The binder covered a face of the target, a DUF3788 domain-containing protein from Tessaracoccus flavescens, formed by β-strands and their neighbouring loops. Aromatic and aliphatic side chains lay across the strands, with charged groups among them. All structures here were computed, and each outcome reflects a prediction about the interface rather than a measured affinity.

Target sequence: MGVSDGAPHWQRSHLMNDIPALQNRDLPPTADLIEDALGDTCPIWERFLKALEDPDLRVTVSWRWYVDGGWLGKVMRGTRNFAWLSLWVGVGRVTVYFPEAHRALLVDLDLSETLRARTLHQPPVGTSVPVSIDLRTDADLDDALTVLRQKLTLC

Starting binder sequence: NLTDEEIEEFARGMPNSPFAGFFRRELARRRAGEDADGDEELVEFLREIFGDDFDEVLEAIRERLRRQQ

Folding the sequences together gives this model.
């Protein structure tokens, strides 16, 4: 591991060893490619996608190639994006952005204590609070669906 | 129309996101003296992330940067 002296804070943050998956434009995120990337966590991811088929949510998932981000998914209602989906080696990630004014509502949700604590202390980006959940366990799946349903309700 | 400092603030606030590459590439382009042509794409992307909240998010970052000076 190299030590980067004088680097800005944002450059140092990439030293967390998350490895992006599906980084080839010609290989879109088919079920087989996603399973290969996620490995043992793929069943949790598949249950998340299955939960999105609930007609009451009225959402679809749209994948797009981004030159500097790889294949990224969006949970959409029409043209409006409610959540970002990203694929990493060993885990799928759901990221939802909320206005900081909604932080109190978020921490009152029926979340795991780990996510509640992270959300309570999450530094905002401007006035936006990012909530990211790595889908590794049943509890992570429950958290992700709870957060997503809250985003859909507030809109 | 984003300054280097504003882009750095987005990068700092979103370190675990899949978007970190966008910020890194744009900052690298600017350090190499290239046009900010990617600025419009980056702004459109940030609006995709933050939606209707983007202008408020950007203003909050600008206000923070003003207080730091």
């Amino acid at each position: 591991m190299g030590v980067s002296d004088g680097a800005p804070h944002w450059q140092r943050s990439h030293l967390m060893n998350d490895i992006p998956a599906l980084q080839n434009r010609d290989l879109p995120p088919t079920a087989d490619l996603i399973e290969d990337a996620l490995g043992d966590t793929c069943p949790i991811w598949e249950r998340f996608l299955k939960a999105l088929e609930d007609p009451d949510l009225r959402v679809t998932v749209s994948w797009r190639w981004y030159v500097d981000g790889g294949w990224l998914g969006k949970v959409m209602r029409g043209t409006r994006n409610f959540a970002w989906l990203s694929l990493w080696v060993g885990v799928g990630r759901v990221t939802v952005y909320f206005p900081e004014a909604h932080r109190a509502l978020l921490v009152d949700l029926d979340l795991s204590e780990t996510l509640r604590a992270r959300t309570l202390h999450q530094p905002p980006v401007g006035t936006s609070v990012p909530v990211s959940i790595d889908l590794r366990t049943d509890a992570d799946l429950d958290d992700a669906l709870t957060v997503l349903r809250q985003k859909l309700t507030l809109c | 129309n984003l300054t280097d400092e504003e882009i750095e603030e987005f990068a700092r606030g979103m370190p675990n996101s899949p978007f970190a590459g966008f910020f890194r590439r744009e900052l690298a382009r600017r350090r190499a003296g290239e046009d900010a042509d990617g600025d419009e794409e980056l702004v459109e992307f940030l609006r995709e992330i933050f939606g209707d909240d983007f202008d408020e998010v950007l203003e909050a970052i600008r206000e923070r940067l003003r207080r730091q000076q």

In the starting model, binder Phe19, Phe45, Ile49 and Phe50 covered target Tyr66, Leu72, Trp84 and Tyr97. The binder's first and fourth helices met the target loop running from Pro124 to Thr127. Every mutation below was made in the binder and compared with the current lead, initially this starting design.

## Step 1: Position 61

I61L was predicted to be harmless but brought no gain, so the current lead stayed. Ile61, in helix 4, had rested on target Gly126, and leucine also reached Thr127. The pose shifted, adding contacts elsewhere but costing binder Pro18 its packing against target Ser86 and Trp88. These changes may have offset each other.

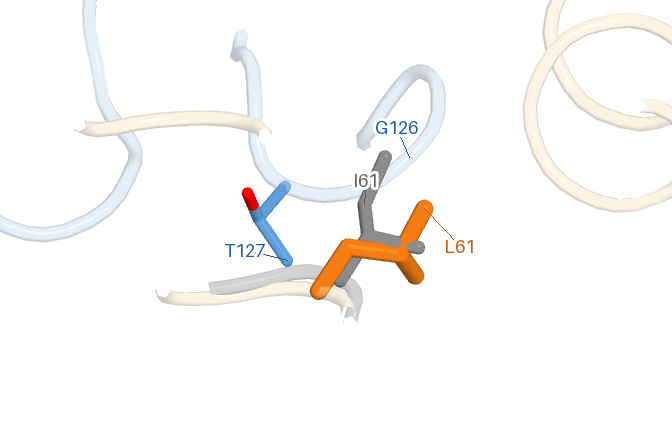
I61L beside target Gly126 and Thr127, with the old binder overlaid on the new pose (old side chain gray, new orange, target residues blue). Only one of the repeated predictions is pictured each time, with dashes for its possible hydrogen bonds; only those that persist from model to model count as bonds in the text.

## Step 2: Positions 8, 25, 56 and 57

E8L, R25W, E56D and V57K together gave a far poorer predicted binder, with no reliable pose, and were discarded. Binder Arg25 had lain against target Asp68, whose charge tryptophan cannot complement. Lysine at 57 also brought a long, charged chain close to the target loop. Neither change could be blamed individually.

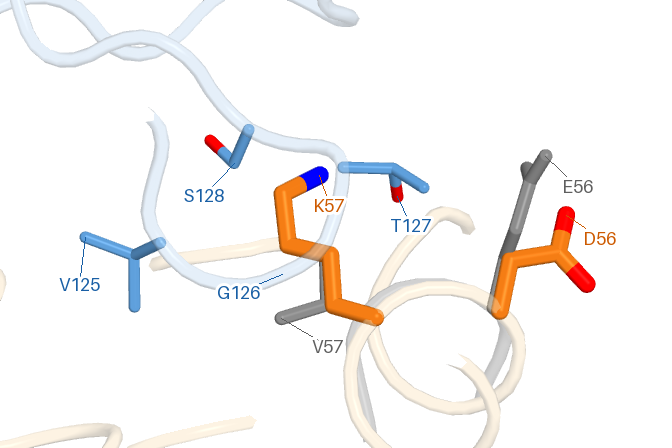
V57K and E56D near target Val125 to Ser128, with the variant overlaid on the earlier pose.

## Step 3: Position 13

The predicted effect of G13Q was positive, and this variant became the current lead. Gly13, in helix 1, had only grazed the target. Glutamine packed against target Val125 and hydrogen-bonded to the backbone of Gly126. Its length and terminal amide probably suited a loop offering both a nonpolar surface and exposed backbone. Elsewhere, binder Arg25 gained contact with target Val67, while binder Asn16 lost a hydrogen bond to target Arg93.

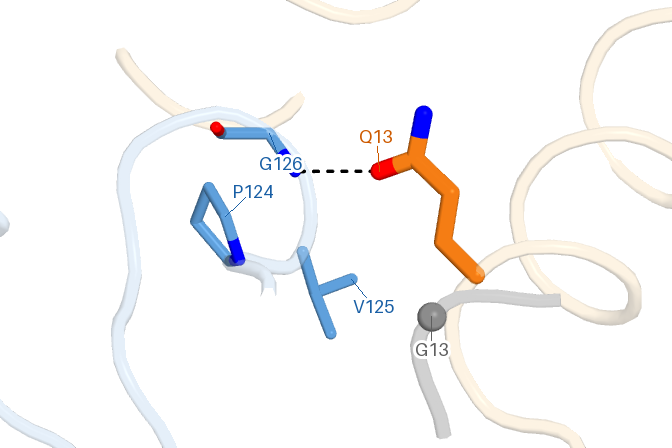
G13Q beside target Pro124, Val125 and Gly126.

## Step 4: Position 61 revisited

I61L, now alongside Gln13, was predicted to be harmful and was dropped. Isoleucine had packed on target Gly126, whereas leucine made no consistent target contact. Since leucine had reached the loop in the shifted pose of step 1, its fit apparently depended on the surrounding sequence and pose.

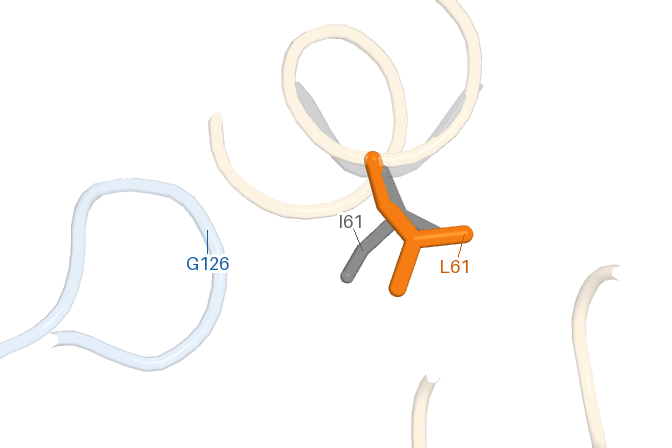
I61L near target Gly126.

## Step 5: Positions 10, 25, 49 and 53

Combining F10Y, R25V, I49R and D53S had a strongly negative predicted effect, leaving the current lead in place. The variant could not be placed reliably. Binder Ile49 had packed against target Trp84 and Tyr97, where a buried charge could be costly, and valine could not maintain the salt bridge from binder Arg25 to target Asp68.

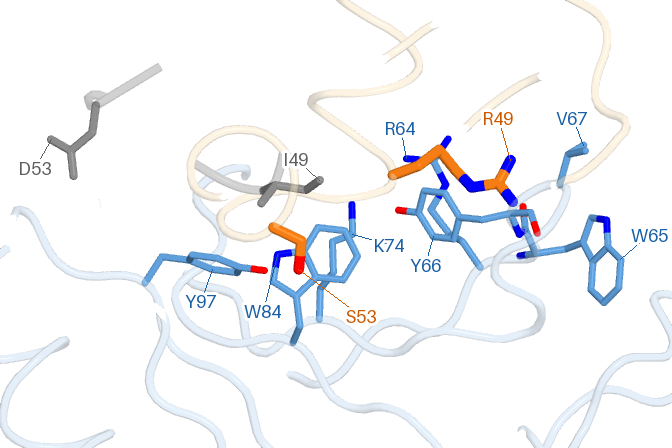
I49R and D53S overlaid on the earlier pose, with target residues including Tyr66, Lys74, Trp84 and Tyr97.

## Step 6: Positions 13, 14, 50 and 61

Q13D, M14F, F50L and I61V were jointly predicted to be very harmful and were not kept. All four original residues had touched target Val125 or Gly126, and binder Phe50 had also reached target Tyr97 and Ser128. Reshaping so much of this packing at once may explain why no convincing pose emerged.

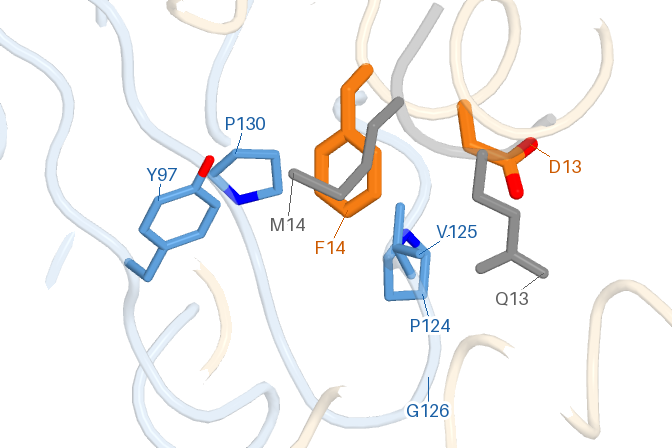
M14F and Q13D near target Tyr97, Pro124, Val125, Gly126 and Pro130.

## Step 7: Positions 13, 49, 50 and 52

The variant carrying Q13W, I49H, F50I and D52Q was a much poorer predicted binder and was set aside, its placement uncertain. It replaced the amide that had bonded to target Gly126, altered both hydrophobic helix 3 residues against target Tyr97, and removed the charge pairing binder Asp52 with target Arg80. Any of these could have contributed.

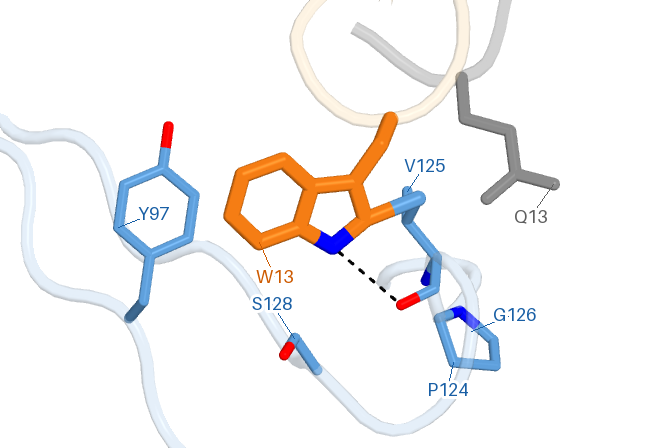
Q13W near target Tyr97, Pro124, Val125, Gly126 and Ser128.

## Step 8: Position 53

D53N had a neutral predicted effect and was not adopted. Asp53, in the loop after helix 3, had only brushed target Phe98 and Pro99. Asparagine, which can donate hydrogen bonds, packed on Pro99 and bonded to the backbone of target Thr127. The added contacts did not explain the unchanged outcome.

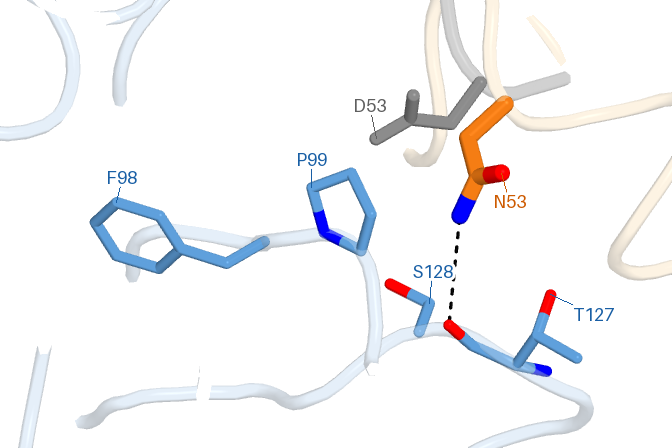
D53N beside target Phe98, Pro99, Thr127 and Ser128.

## Step 9: Position 56

E56A was predicted to be harmless, without displacing the current lead. Both glutamate and alanine at this helix 4 position made only glancing contact with target Thr127, suggesting that the acidic side chain contributed little.

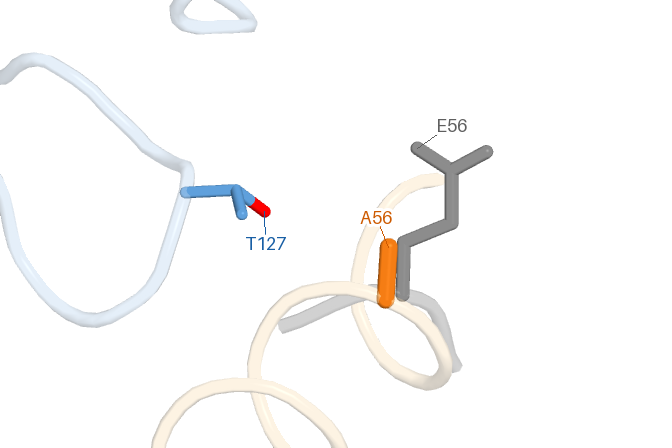
E56A near target Thr127.

## Step 10: Positions 18, 50, 56 and 61

For P18F, F50Y, E56L and I61Y, the predicted effect was sharply negative, and the set was rejected. Binder Pro18 had sat against target Leu72, Ser86 and Trp88, while binder Phe50 and Ile61 had met the target loop region. Larger side chains at these sites may have caused crowding, but no dependable pose was available to confirm it.

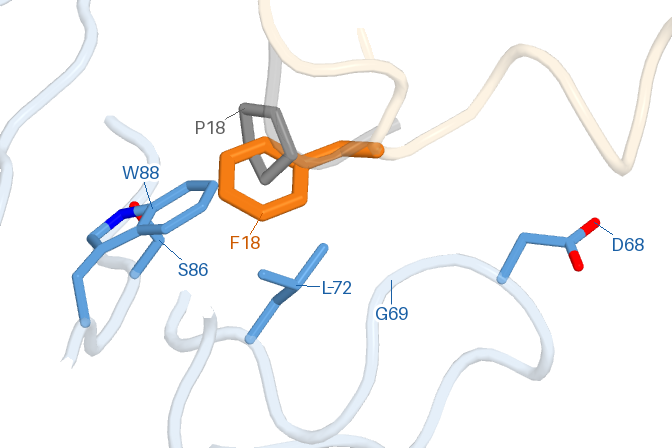
P18F near target Asp68, Gly69, Leu72, Ser86 and Trp88.

## Step 11: Positions 25, 48, 50 and 53

R25M, E48D, F50E and D53E produced a far poorer predicted binder, and none was carried forward. The pose was unresolved. Binder Glu48 had formed salt bridges with target Arg64 and Lys74, which the shorter aspartate might not reach. Glutamate at 50 put a charge where a ring had covered target Tyr97 and Val125, and methionine at 25 could not pair with target Asp68.

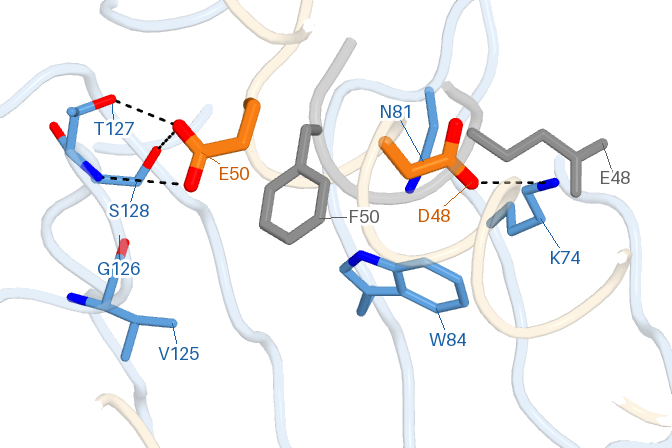
E48D and F50E near target Lys74, Asn81, Trp84 and Val125 to Ser128.

## Step 12: Position 22

F22V left predicted binding essentially unchanged and was not retained. Phe22, in helix 2, had skimmed target Val67 and Asp68. Valine did likewise and grazed Gly69, while binder Val57 lost its packing on target Ser128. The aromatic ring at 22 therefore seemed dispensable.

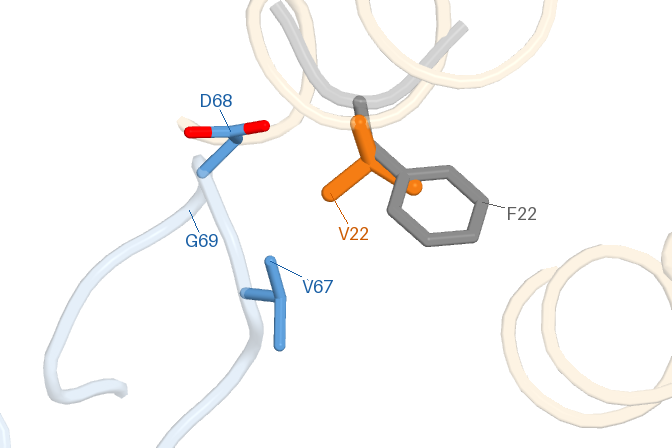
F22V near target Val67, Asp68 and Gly69.

## Step 13: Positions 17, 45, 48 and 56

The set S17T, F45W, E48Y and E56L was predicted to be severely harmful, and the current lead stood. Binder Phe45 and Glu48 had both lain against target Tyr66. Enlarging them, while removing the charge facing target Arg64 and Lys74, could account for the lack of a credible pose. Binder Ser17 and Glu56 had made little or no contact.

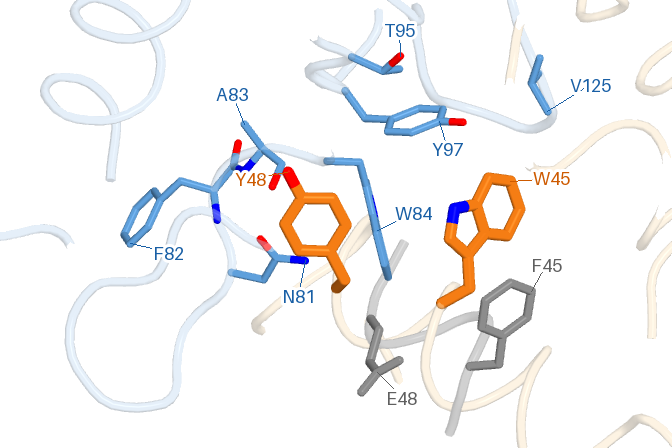
E48Y and F45W near target residues including Asn81, Trp84, Thr95 and Tyr97.

## Step 14: Positions 18, 45, 50 and 57

P18G, F45Q, F50S and V57A had a large negative predicted effect and were abandoned. The original residues had packed against target Leu72, Tyr66, Tyr97 and Ser128, respectively. Smaller or more polar replacements probably left too little nonpolar surface, although the uncertain pose prevented a direct comparison.

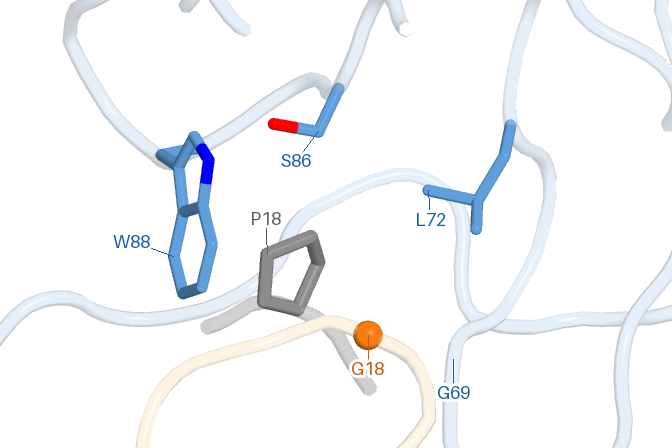
P18G near target Gly69, Leu72, Ser86 and Trp88.

## Step 15: Positions 18, 22, 53 and 57

P18E, F22I, D53N and V57T together made a better predicted binder, which became the current lead. Binder Glu18 kept proline's packing on target Leu72 and Ser86, gave up Trp88 and added a hydrogen bond to Thr95. Binder Ile22 packed on target Tyr66 and Gly69, where phenylalanine had had little hold on the target.

Binder Asn53 and Thr57 both hydrogen-bonded to target Thr127 and Ser128. Threonine resembles valine in shape but carries a hydroxyl, which plausibly suited this polar patch. Binder Phe45 also reached target Trp84, while binder Glu48 lost its salt bridge to target Arg64. No single mutation could be credited, and D53N alone had been neutral.

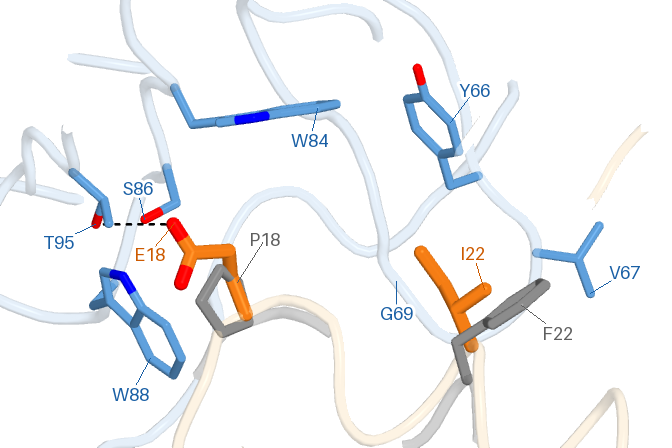
P18E and F22I near target Tyr66, Val67, Gly69, Trp84, Ser86, Trp88 and Thr95.

## Step 16: Positions 14, 21, 48 and 50

With M14L, G21E, E48L and F50I, the predicted effect was strongly negative, and the current lead was retained. No trustworthy pose was found. Leucine at 48 could not pair with target Lys74, and glutamate at 21 may have repelled target Asp68. Binder Met14 and Phe50 had both covered target Tyr97 and Val125, a fit that branched replacements might have disturbed.

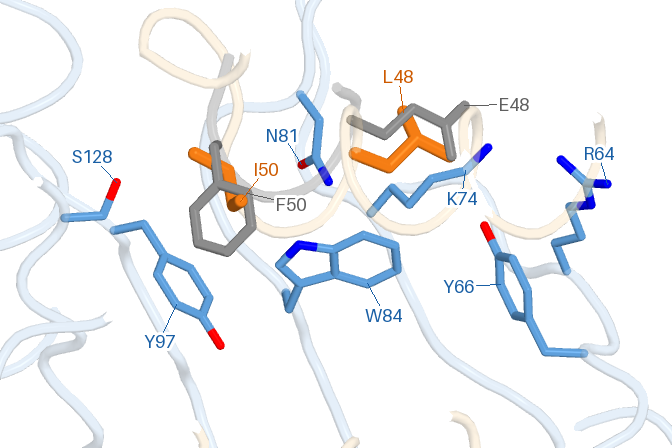
E48L and F50I near target Arg64, Tyr66, Lys74, Asn81, Trp84, Tyr97 and Ser128.

## The final design

The best design came from step 15 and carried G13Q, P18E, F22I, D53N and V57T. It was a far better predicted binder than the start, with a confidently modelled interface.

Final binder sequence: NLTDEEIEEFARQMPNSEFAGIFRRELARRRAGEDADGDEELVEFLREIFGDNFDETLEAIRERLRRQQ

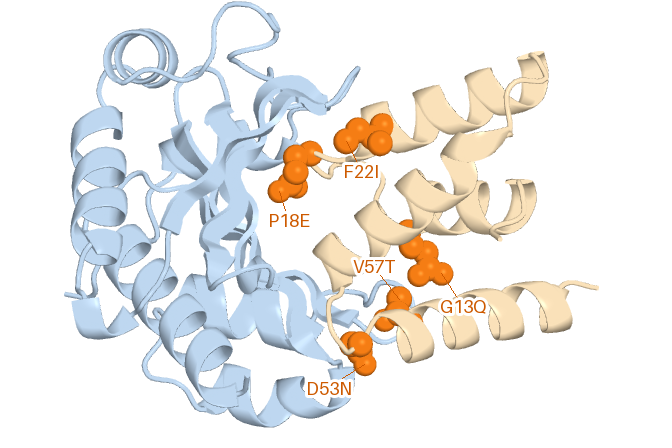
The final complex, with the target pale blue, the binder pale orange and side chains differing from the start as orange spheres.

The predictions favored a hydrophobic centre, with binder Met14, Phe19, Ile22, Phe45, Ile49 and Phe50 covering target Tyr66, Leu72, Trp84, Tyr97 and Val125. Around it, binder Arg25, Glu48 and Asp52 complemented the charges of target Asp68, Lys74 and Arg80.

Polar side chains able to reach hydrogen-bond partners were favored at the edges. The clearest case was binder Gln13 against target Val125 and Gly126. Binder Glu18 at target Thr95, and binder Asn53 and Thr57 at target Thr127 and Ser128, were supported only as a group with Ile22. Binder position 61 was best left as isoleucine, whereas positions 22 and 56 tolerated smaller residues.

The predictions disfavored combinations that resized the central hydrophobic residues, made them polar or removed the surrounding charge pairs. Every variant that replaced binder Phe50 or Glu48 fared far worse, although neither residue was ever changed alone.